Biochemist: The target is a zinc finger Ogr/Delta-type domain-containing protein from Enterobacteriaceae.

Target sequence: MRIKCPECGSRAIIKTTNPIHPQLSELYCACGDVNCGHTYVLQVSFKHTLSPSRKSLDDLLVGLIGSLGQKQKAELISRLSHSAAA

Starting minibinder: SLARLRLIKRIILIIAELIIPDAERGFRRYRRSGVSSRILRLIRMVIPRLYELRARRRRAETEHEIKMVLIDIIPAHNIYKALARRAEREQ

Predicted structure:
Amino acid sequence: MRIKCPECGSRAIIKTTNPIHPQLSELYCACGDVNCGHTYVLQVSFKHTLSPSRKSLDDLLVGLIGSLGQKQKAELISRLSHSAAA
Amino acid sequence: SLARLRLIKRIILIIAELIIPDAERGFRRYRRSGVSSRILRLIRMVIPRLYELRARRRRAETEHEIKMVLIDIIPAHNIYKALARRAEREQ
């Protein structure tokens, strides 16, 4: 991946990467022009899907529900039960 | 199923509505407890994305549209949780 310094337009290098999450990283960059000396951070993150994966809607939903905290799961169940009564 | 899709749509909407207030409360708590400005900025950038995804869910009609929103909610929520875990370690 080729990046340019936002201050002077010179080629810059990625010195290190901070992988916060597989879909969110910070790239620690330095300008290649010693007379500029700019160092900075780029963020690389997931933005949006263009085409869906082959995973089923059910599998995706189970995964999302599974990622909720216990309190959130209880509230989800509560809202589903209450609205079913309506 | 139409009934199945209706249930799935409802579950996704409820989840979208639950994760936003949790993220907002989390952000306020972490700010008060002195979490680094870097982590706070990242959380602040994710929260509008969650609002956007809720709006997309509210507009979605077809099974395809619902799947597209669900696929995008998952990474947004996972990113928030990863940031929240880092914030918890700083407290």

Structural biologist: All structures and binding outcomes here are computed predictions, and none has been measured.

Biochemist: In the binder's first helix, I14 packs against the target's L76, R79 and L80. Does I14V tend to improve or spoil binding?

Structural biologist: It seems to do neither in the predictions, so the starting design remains the current lead. Valine still reaches L76 and R79, which apparently makes up for losing L80.

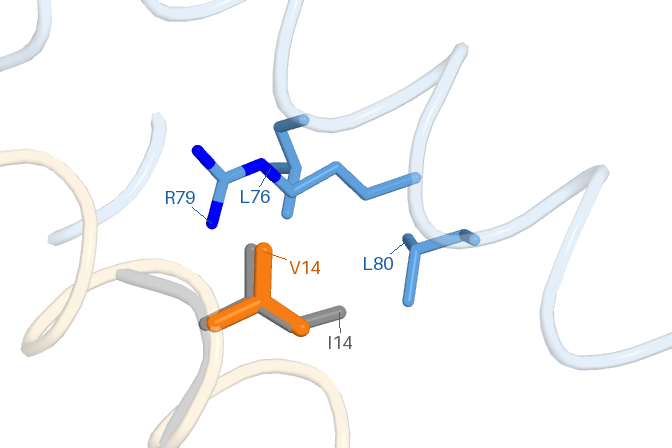
I14V beside target L76, R79 and L80, with the old side chain gray, the new one orange and target residues blue. In every panel, a dashed line is a polar contact in that particular model; a bond that most other predictions lack is treated as absent in the text.

Biochemist: L70, in the binder's third helix, rests on the target's L60, L61 and L64. Could L70W cost the binder some grip?

Structural biologist: Yes, the predicted grip loosens greatly. Tryptophan keeps those neighbors and hydrogen-bonds to the L60 backbone, but binder H64 loses target P52. The large ring probably fits this leucine patch poorly and disturbs packing elsewhere.

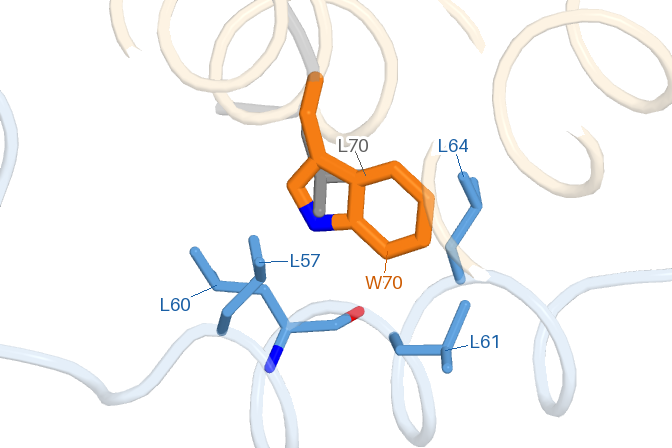
L70W with target L57, L60, L61 and L64.

Biochemist: Take L18I, E63A, K67A and I73T together. On the target, L18 touches E75 and L76, E63 touches L57, and I73 touches L64. K67 lies against P52, L57 and L60 and hydrogen-bonds to the S53 and K55 backbone. Should I worry?

Structural biologist: Yes, binding is predicted to worsen sharply, and the pose shifts. I18 adds target Q72, but A63 and T73 have no steady contacts and A67 only grazes L60. Losing lysine's long chain and hydrogen bonds is a plausible cause, though it isn't isolated.

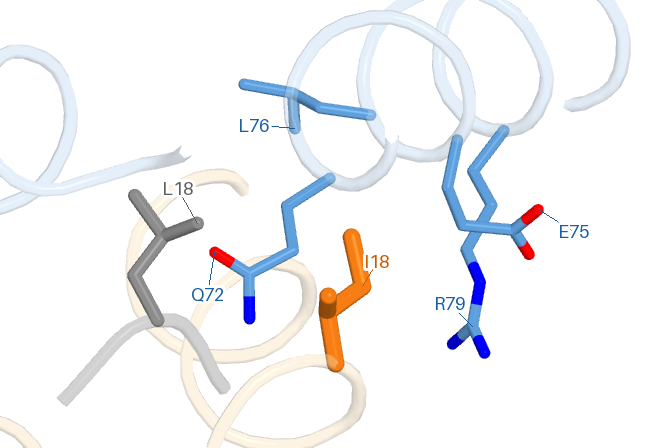
L18I near target Q72, E75, L76 and R79, with the old binder laid onto the new pose.

Biochemist: Binder R4 forms a salt bridge with target D58, and R38 forms one with target E26 while hydrogen-bonding to Y28. Do R4K, R38K and L70R, the last on the leucine patch, help or harm?

Structural biologist: They do great harm in the prediction, and no reliable binding pose emerges. The lysines preserve charge, so I suspect L70R, which would bury a charge among leucines.

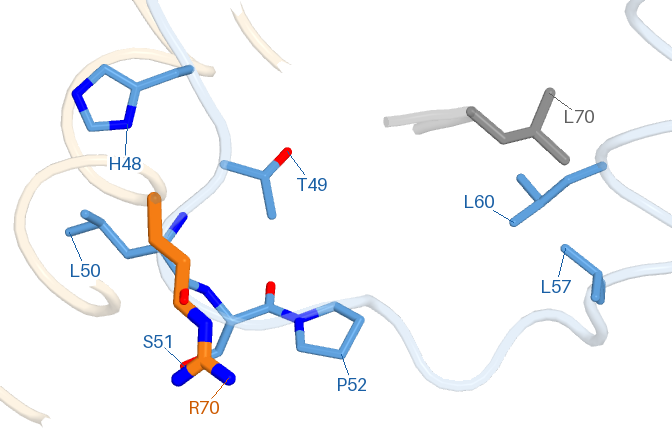
L70R laid onto the earlier design's pose, near target H48 through P52, L57 and L60.

Biochemist: Could G26A, L42F, D72E and R86E loosen the grip? G26 has no steady contact, and L42 skims target I20, E26 and Q43. D72 packs against target F46, H48 and T49, hydrogen-bonding to T49's side chain and backbone. R86 bonds to the target backbone at P19 and I20.

Structural biologist: Yes, the modelled grip loosens. F42 gains packing and A26 stays out of contact, but E72 loses the bond to T49's side chain and E86 disengages. Aspartate's shorter reach may suit that loop, though the mutations can't be separated.

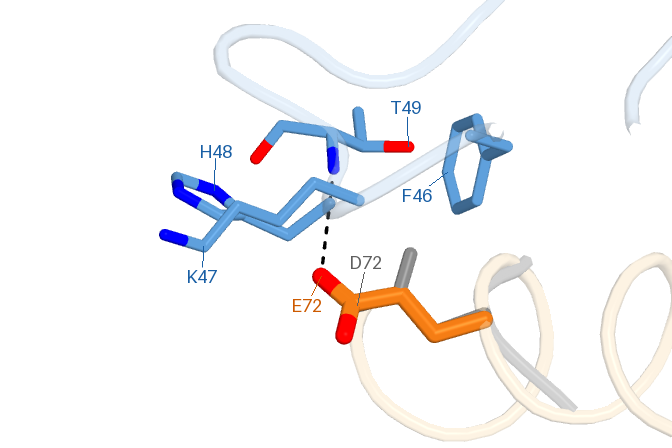
D72E with target F46, K47, H48 and T49.

Biochemist: What about L18I, R38S, M45I and R86Y? M45, in the binder's second helix, only brushes target Q43. The others meet target E75 and L76, E26 and Y28, and P19 and I20, respectively. Any cause for concern?

Structural biologist: No, they leave predicted binding about the same. I18 adds Q72, I45 still brushes Q43, Y86 packs on I20, and S38 loses its partners. The R38 salt bridge looks dispensable, at least in this company.

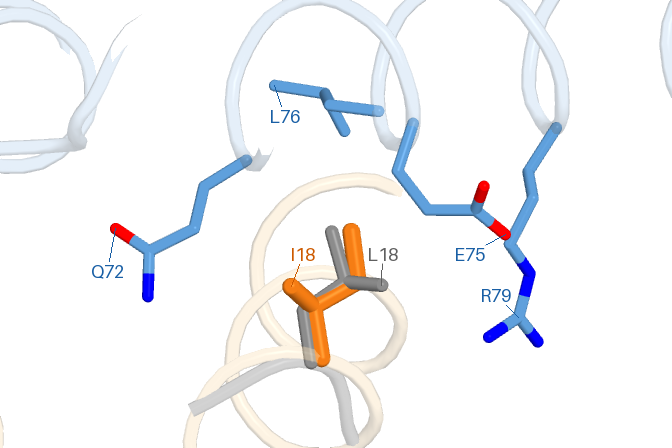
L18I with target Q72, E75, L76 and R79.

Biochemist: In the binder's third helix, I66 grazes target L57, M68 lies against T49 and P52, and P75 touches F46. How do I66L, M68R and P75I affect binding?

Structural biologist: They improve it in the prediction, and this variant becomes the current lead. L66 packs on L57, R68 keeps methionine's partners, and I75 reaches target Q23 as well as F46. Fuller packing may explain it, and replacing proline could steady the helix, but the credit is shared.

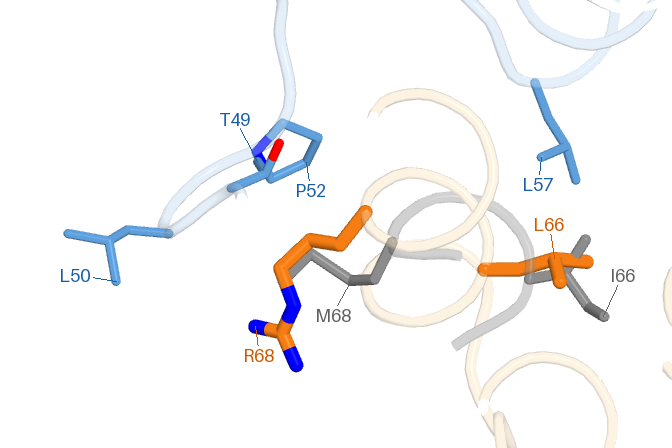
M68R and I66L with target T49, L50, P52 and L57.

Biochemist: Could I19N, H64Y, K67Y and H77L cost that lead some grip? I19 skims target L68 and Q72, H64 touches P52, K67 holds the backbone at S53 and K55, and H77 hydrogen-bonds to S67 and touches L68.

Structural biologist: Yes, the computed grip weakens. N19, Y64 and Y67 hydrogen-bond to target Q72, S51 and the L57 backbone, respectively. However, lysine's backbone bonds disappear, L77 makes only faint contact, and binder L66 leaves L57. The new bonds apparently don't repay those losses.

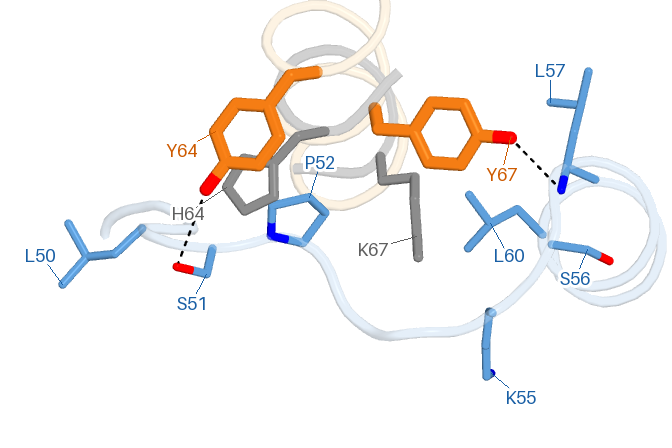
K67Y and H64Y with target L50, S51, P52, K55, S56, L57 and L60.

Biochemist: Should I worry about I12L, M45E, H64R and I75P? I12 grazes target L61 and L64, M45 brushes Q43, H64 rests on P52, and I75 covers Q23 and F46.

Structural biologist: Yes, binding is predicted to worsen. L12 changes little and E45 hydrogen-bonds to Q43, but R64 hardly reaches P52 and P75 loses Q23. Binder R68 and D72 also lose packing on target T49, suggesting the third helix sits less snugly.

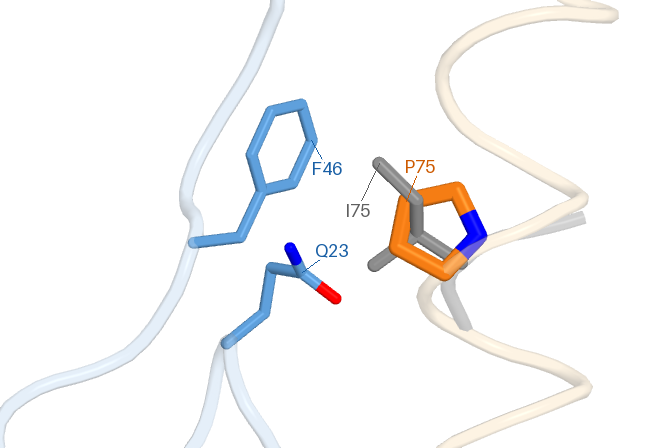
I75P with target Q23 and F46.

Biochemist: With M45 only brushing target Q43, does M45Q alone improve or spoil binding?

Structural biologist: It improves predicted binding and joins the current lead. Glutamine's amide hydrogen-bonds to Q43, and binder R86 gains a bond to target N18. A polar group probably suits this partner better than methionine does. Glutamate also bonded there, so its companion mutations may have masked a benefit.

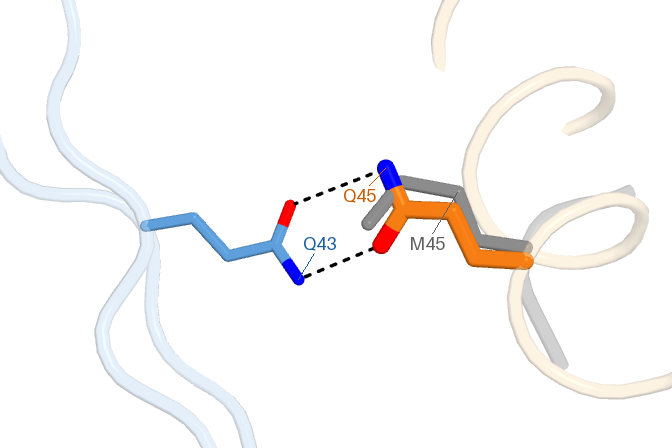
M45Q with target Q43.

Biochemist: Could H64R, L66I and I75P weaken the hold? The existing residues pack against target P52, L57, and Q23 with F46, respectively.

Structural biologist: Yes, the predicted hold weakens greatly. None of the replacements keeps a steady contact, and binder R68 loses P52. H64R and I75P have now appeared together in two poorer variants, so either or both may unsettle this helix.

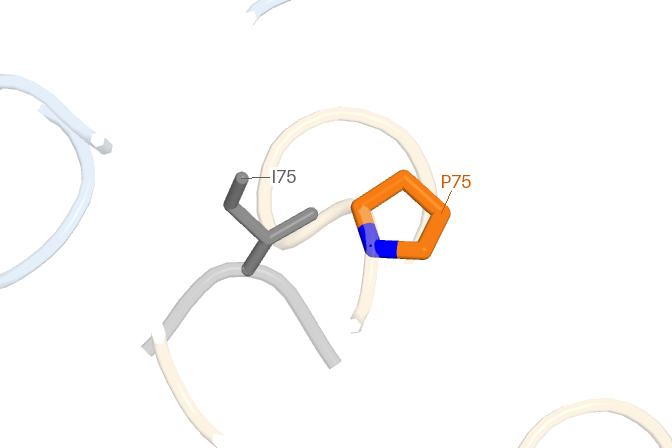
I75P, with the old binder laid onto the new pose and no target residue close enough to draw.

Biochemist: Consider L18I, E63A, I74R and N78E. On the target, L18 now touches Q72, E75 and L76, E63 touches L57, I74 packs on L60 and L64, and N78 skims H21 and S67. Should I be uneasy?

Structural biologist: No, they should enhance binding, by the prediction, and all enter the current lead. I18 keeps its partners, A63 barely meets L57, R74 lies along G63 and L64, and E78 hydrogen-bonds to H21. That bond may help, though it isn't isolated. L18I and E63A are tolerated here, pointing to K67A or I73T for the earlier setback.

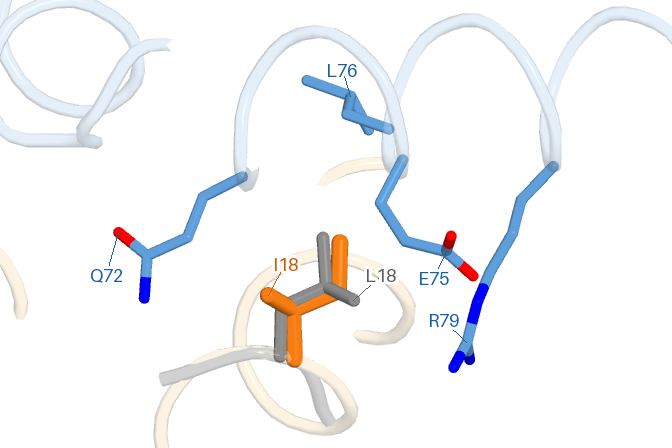
L18I with target Q72, E75, L76 and R79.

Biochemist: Binder R4 and E17 form salt bridges with target D58 and R79, while A63 grazes L57. Do R4D, E17L and A63V help or hurt?

Structural biologist: Neither, by the prediction, so the lead stands. Both bridges vanish, while V63 packs on L57. Either that packing compensates or the bridges contribute little, as is common for charge pairs exposed to water.

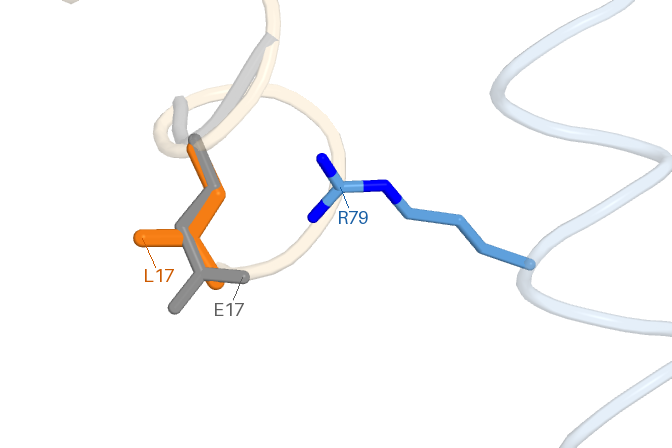
E17L with target R79.

Biochemist: Could I18W, D22H, H77T and A82W cost some grip? I18 sits on target Q72, E75 and L76, D22 grazes Q72, H77 bonds to S67 and touches L68, and A82 meets I20 and H21.

Structural biologist: Yes, the modelled grip slackens. W18 keeps the same neighbors, H22 has no steady contact, T77 only skims S67, and W82 loses H21. Binder I14, I15 and E17 lose target L80, L76 and R79, respectively, so the added bulk may be displacing the first helix.

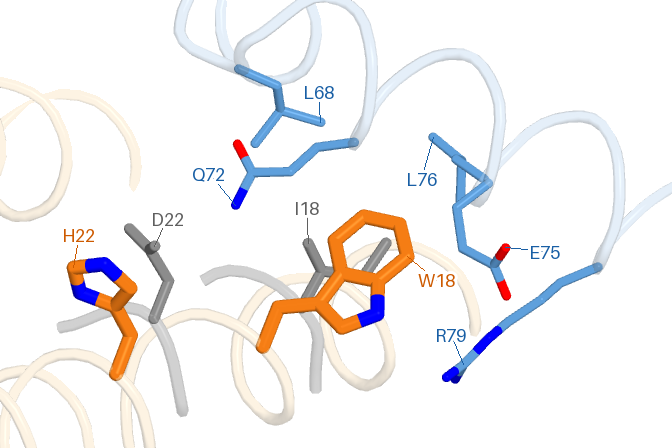
I18W and D22H with target L68, Q72, E75, L76 and R79.

Biochemist: Should R56S, I73V and H77T worry me? R56 has no steady contact, I73 packs on target L64, and H77 holds S67 and L68.

Structural biologist: No, predicted binding is about the same, and the lead stays. S56 remains uninvolved and V73 keeps L64. T77 loses the S67 bond, while binder K81 picks up target L68 and Q72. So H77T alone probably doesn't explain the previous variant's decline.

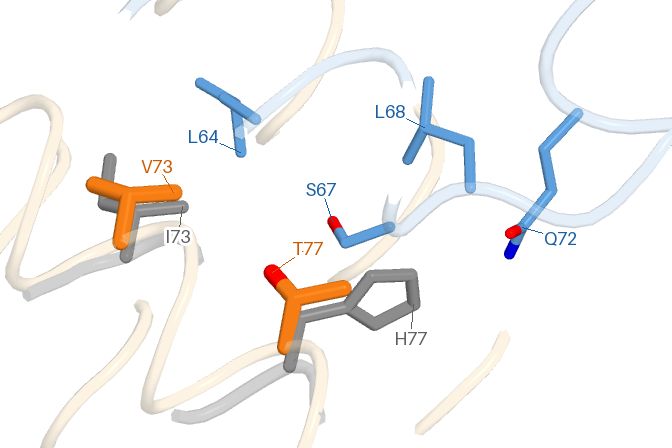
H77T and I73V with target L64, S67, L68 and Q72.

Biochemist: I75 packs against target Q23 and F46. Does I75V improve or spoil binding?

Structural biologist: It seems to do neither in the model. Valine keeps both partners, so a smaller branched hydrophobic side chain appears sufficient.

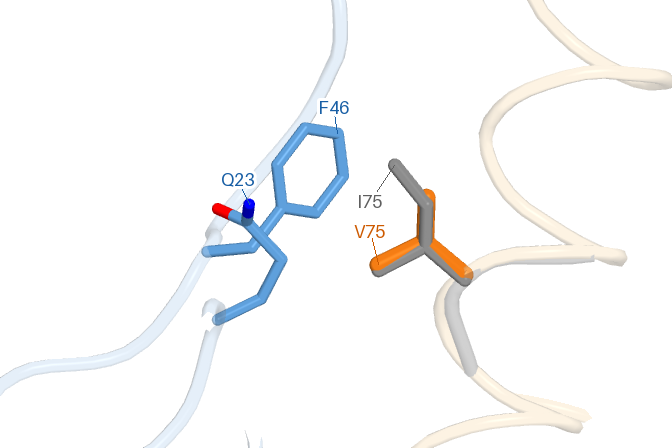
I75V with target Q23 and F46.

Biochemist: Which design comes out best overall?

Structural biologist: The current lead, carrying L18I, M45Q, E63A, I66L, M68R, I74R, P75I and N78E. It is predicted to bind far better than the starting design, with a confidently modelled interface.

Final sequence: SLARLRLIKRIILIIAEIIIPDAERGFRRYRRSGVSSRILRLIRQVIPRLYELRARRRRAETAHELKRVLIDIRIAHEIYKALARRAEREQ

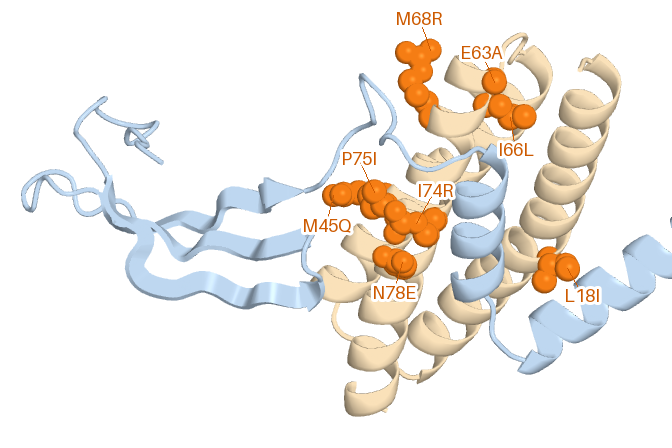
The final complex, with the target pale blue, the binder pale orange and side chains that differ from the start as orange spheres.

Biochemist: What does this target want from a binder?

Structural biologist: The predictions favor aliphatic side chains against the target's helical leucines: binder L66, L70 and I73 on L57, L60, L61 and L64, and the first helix's isoleucines extending to L68, L76 and L80. Leucine at 70 has particularly clear support, while valine serves at 14 and 73.

Along the target's loop from F46 to S56, the favored designs keep binder H64, K67 and D72, combining packing with hydrogen bonds, and isoleucine or valine at 75. Polar partners are favored where the target is polar: binder Q45 for Q43 and, less certainly, E78 for H21. The salt bridges from binder positions 4, 17 and 38 appear negotiable.

The predictions argue against tryptophan at binder position 70. With less certainty, because these came in groups, they also disfavor arginine at 70, replacing K67, lengthening D72, tryptophans at 18 and 82, and pairing arginine at 64 with proline at 75.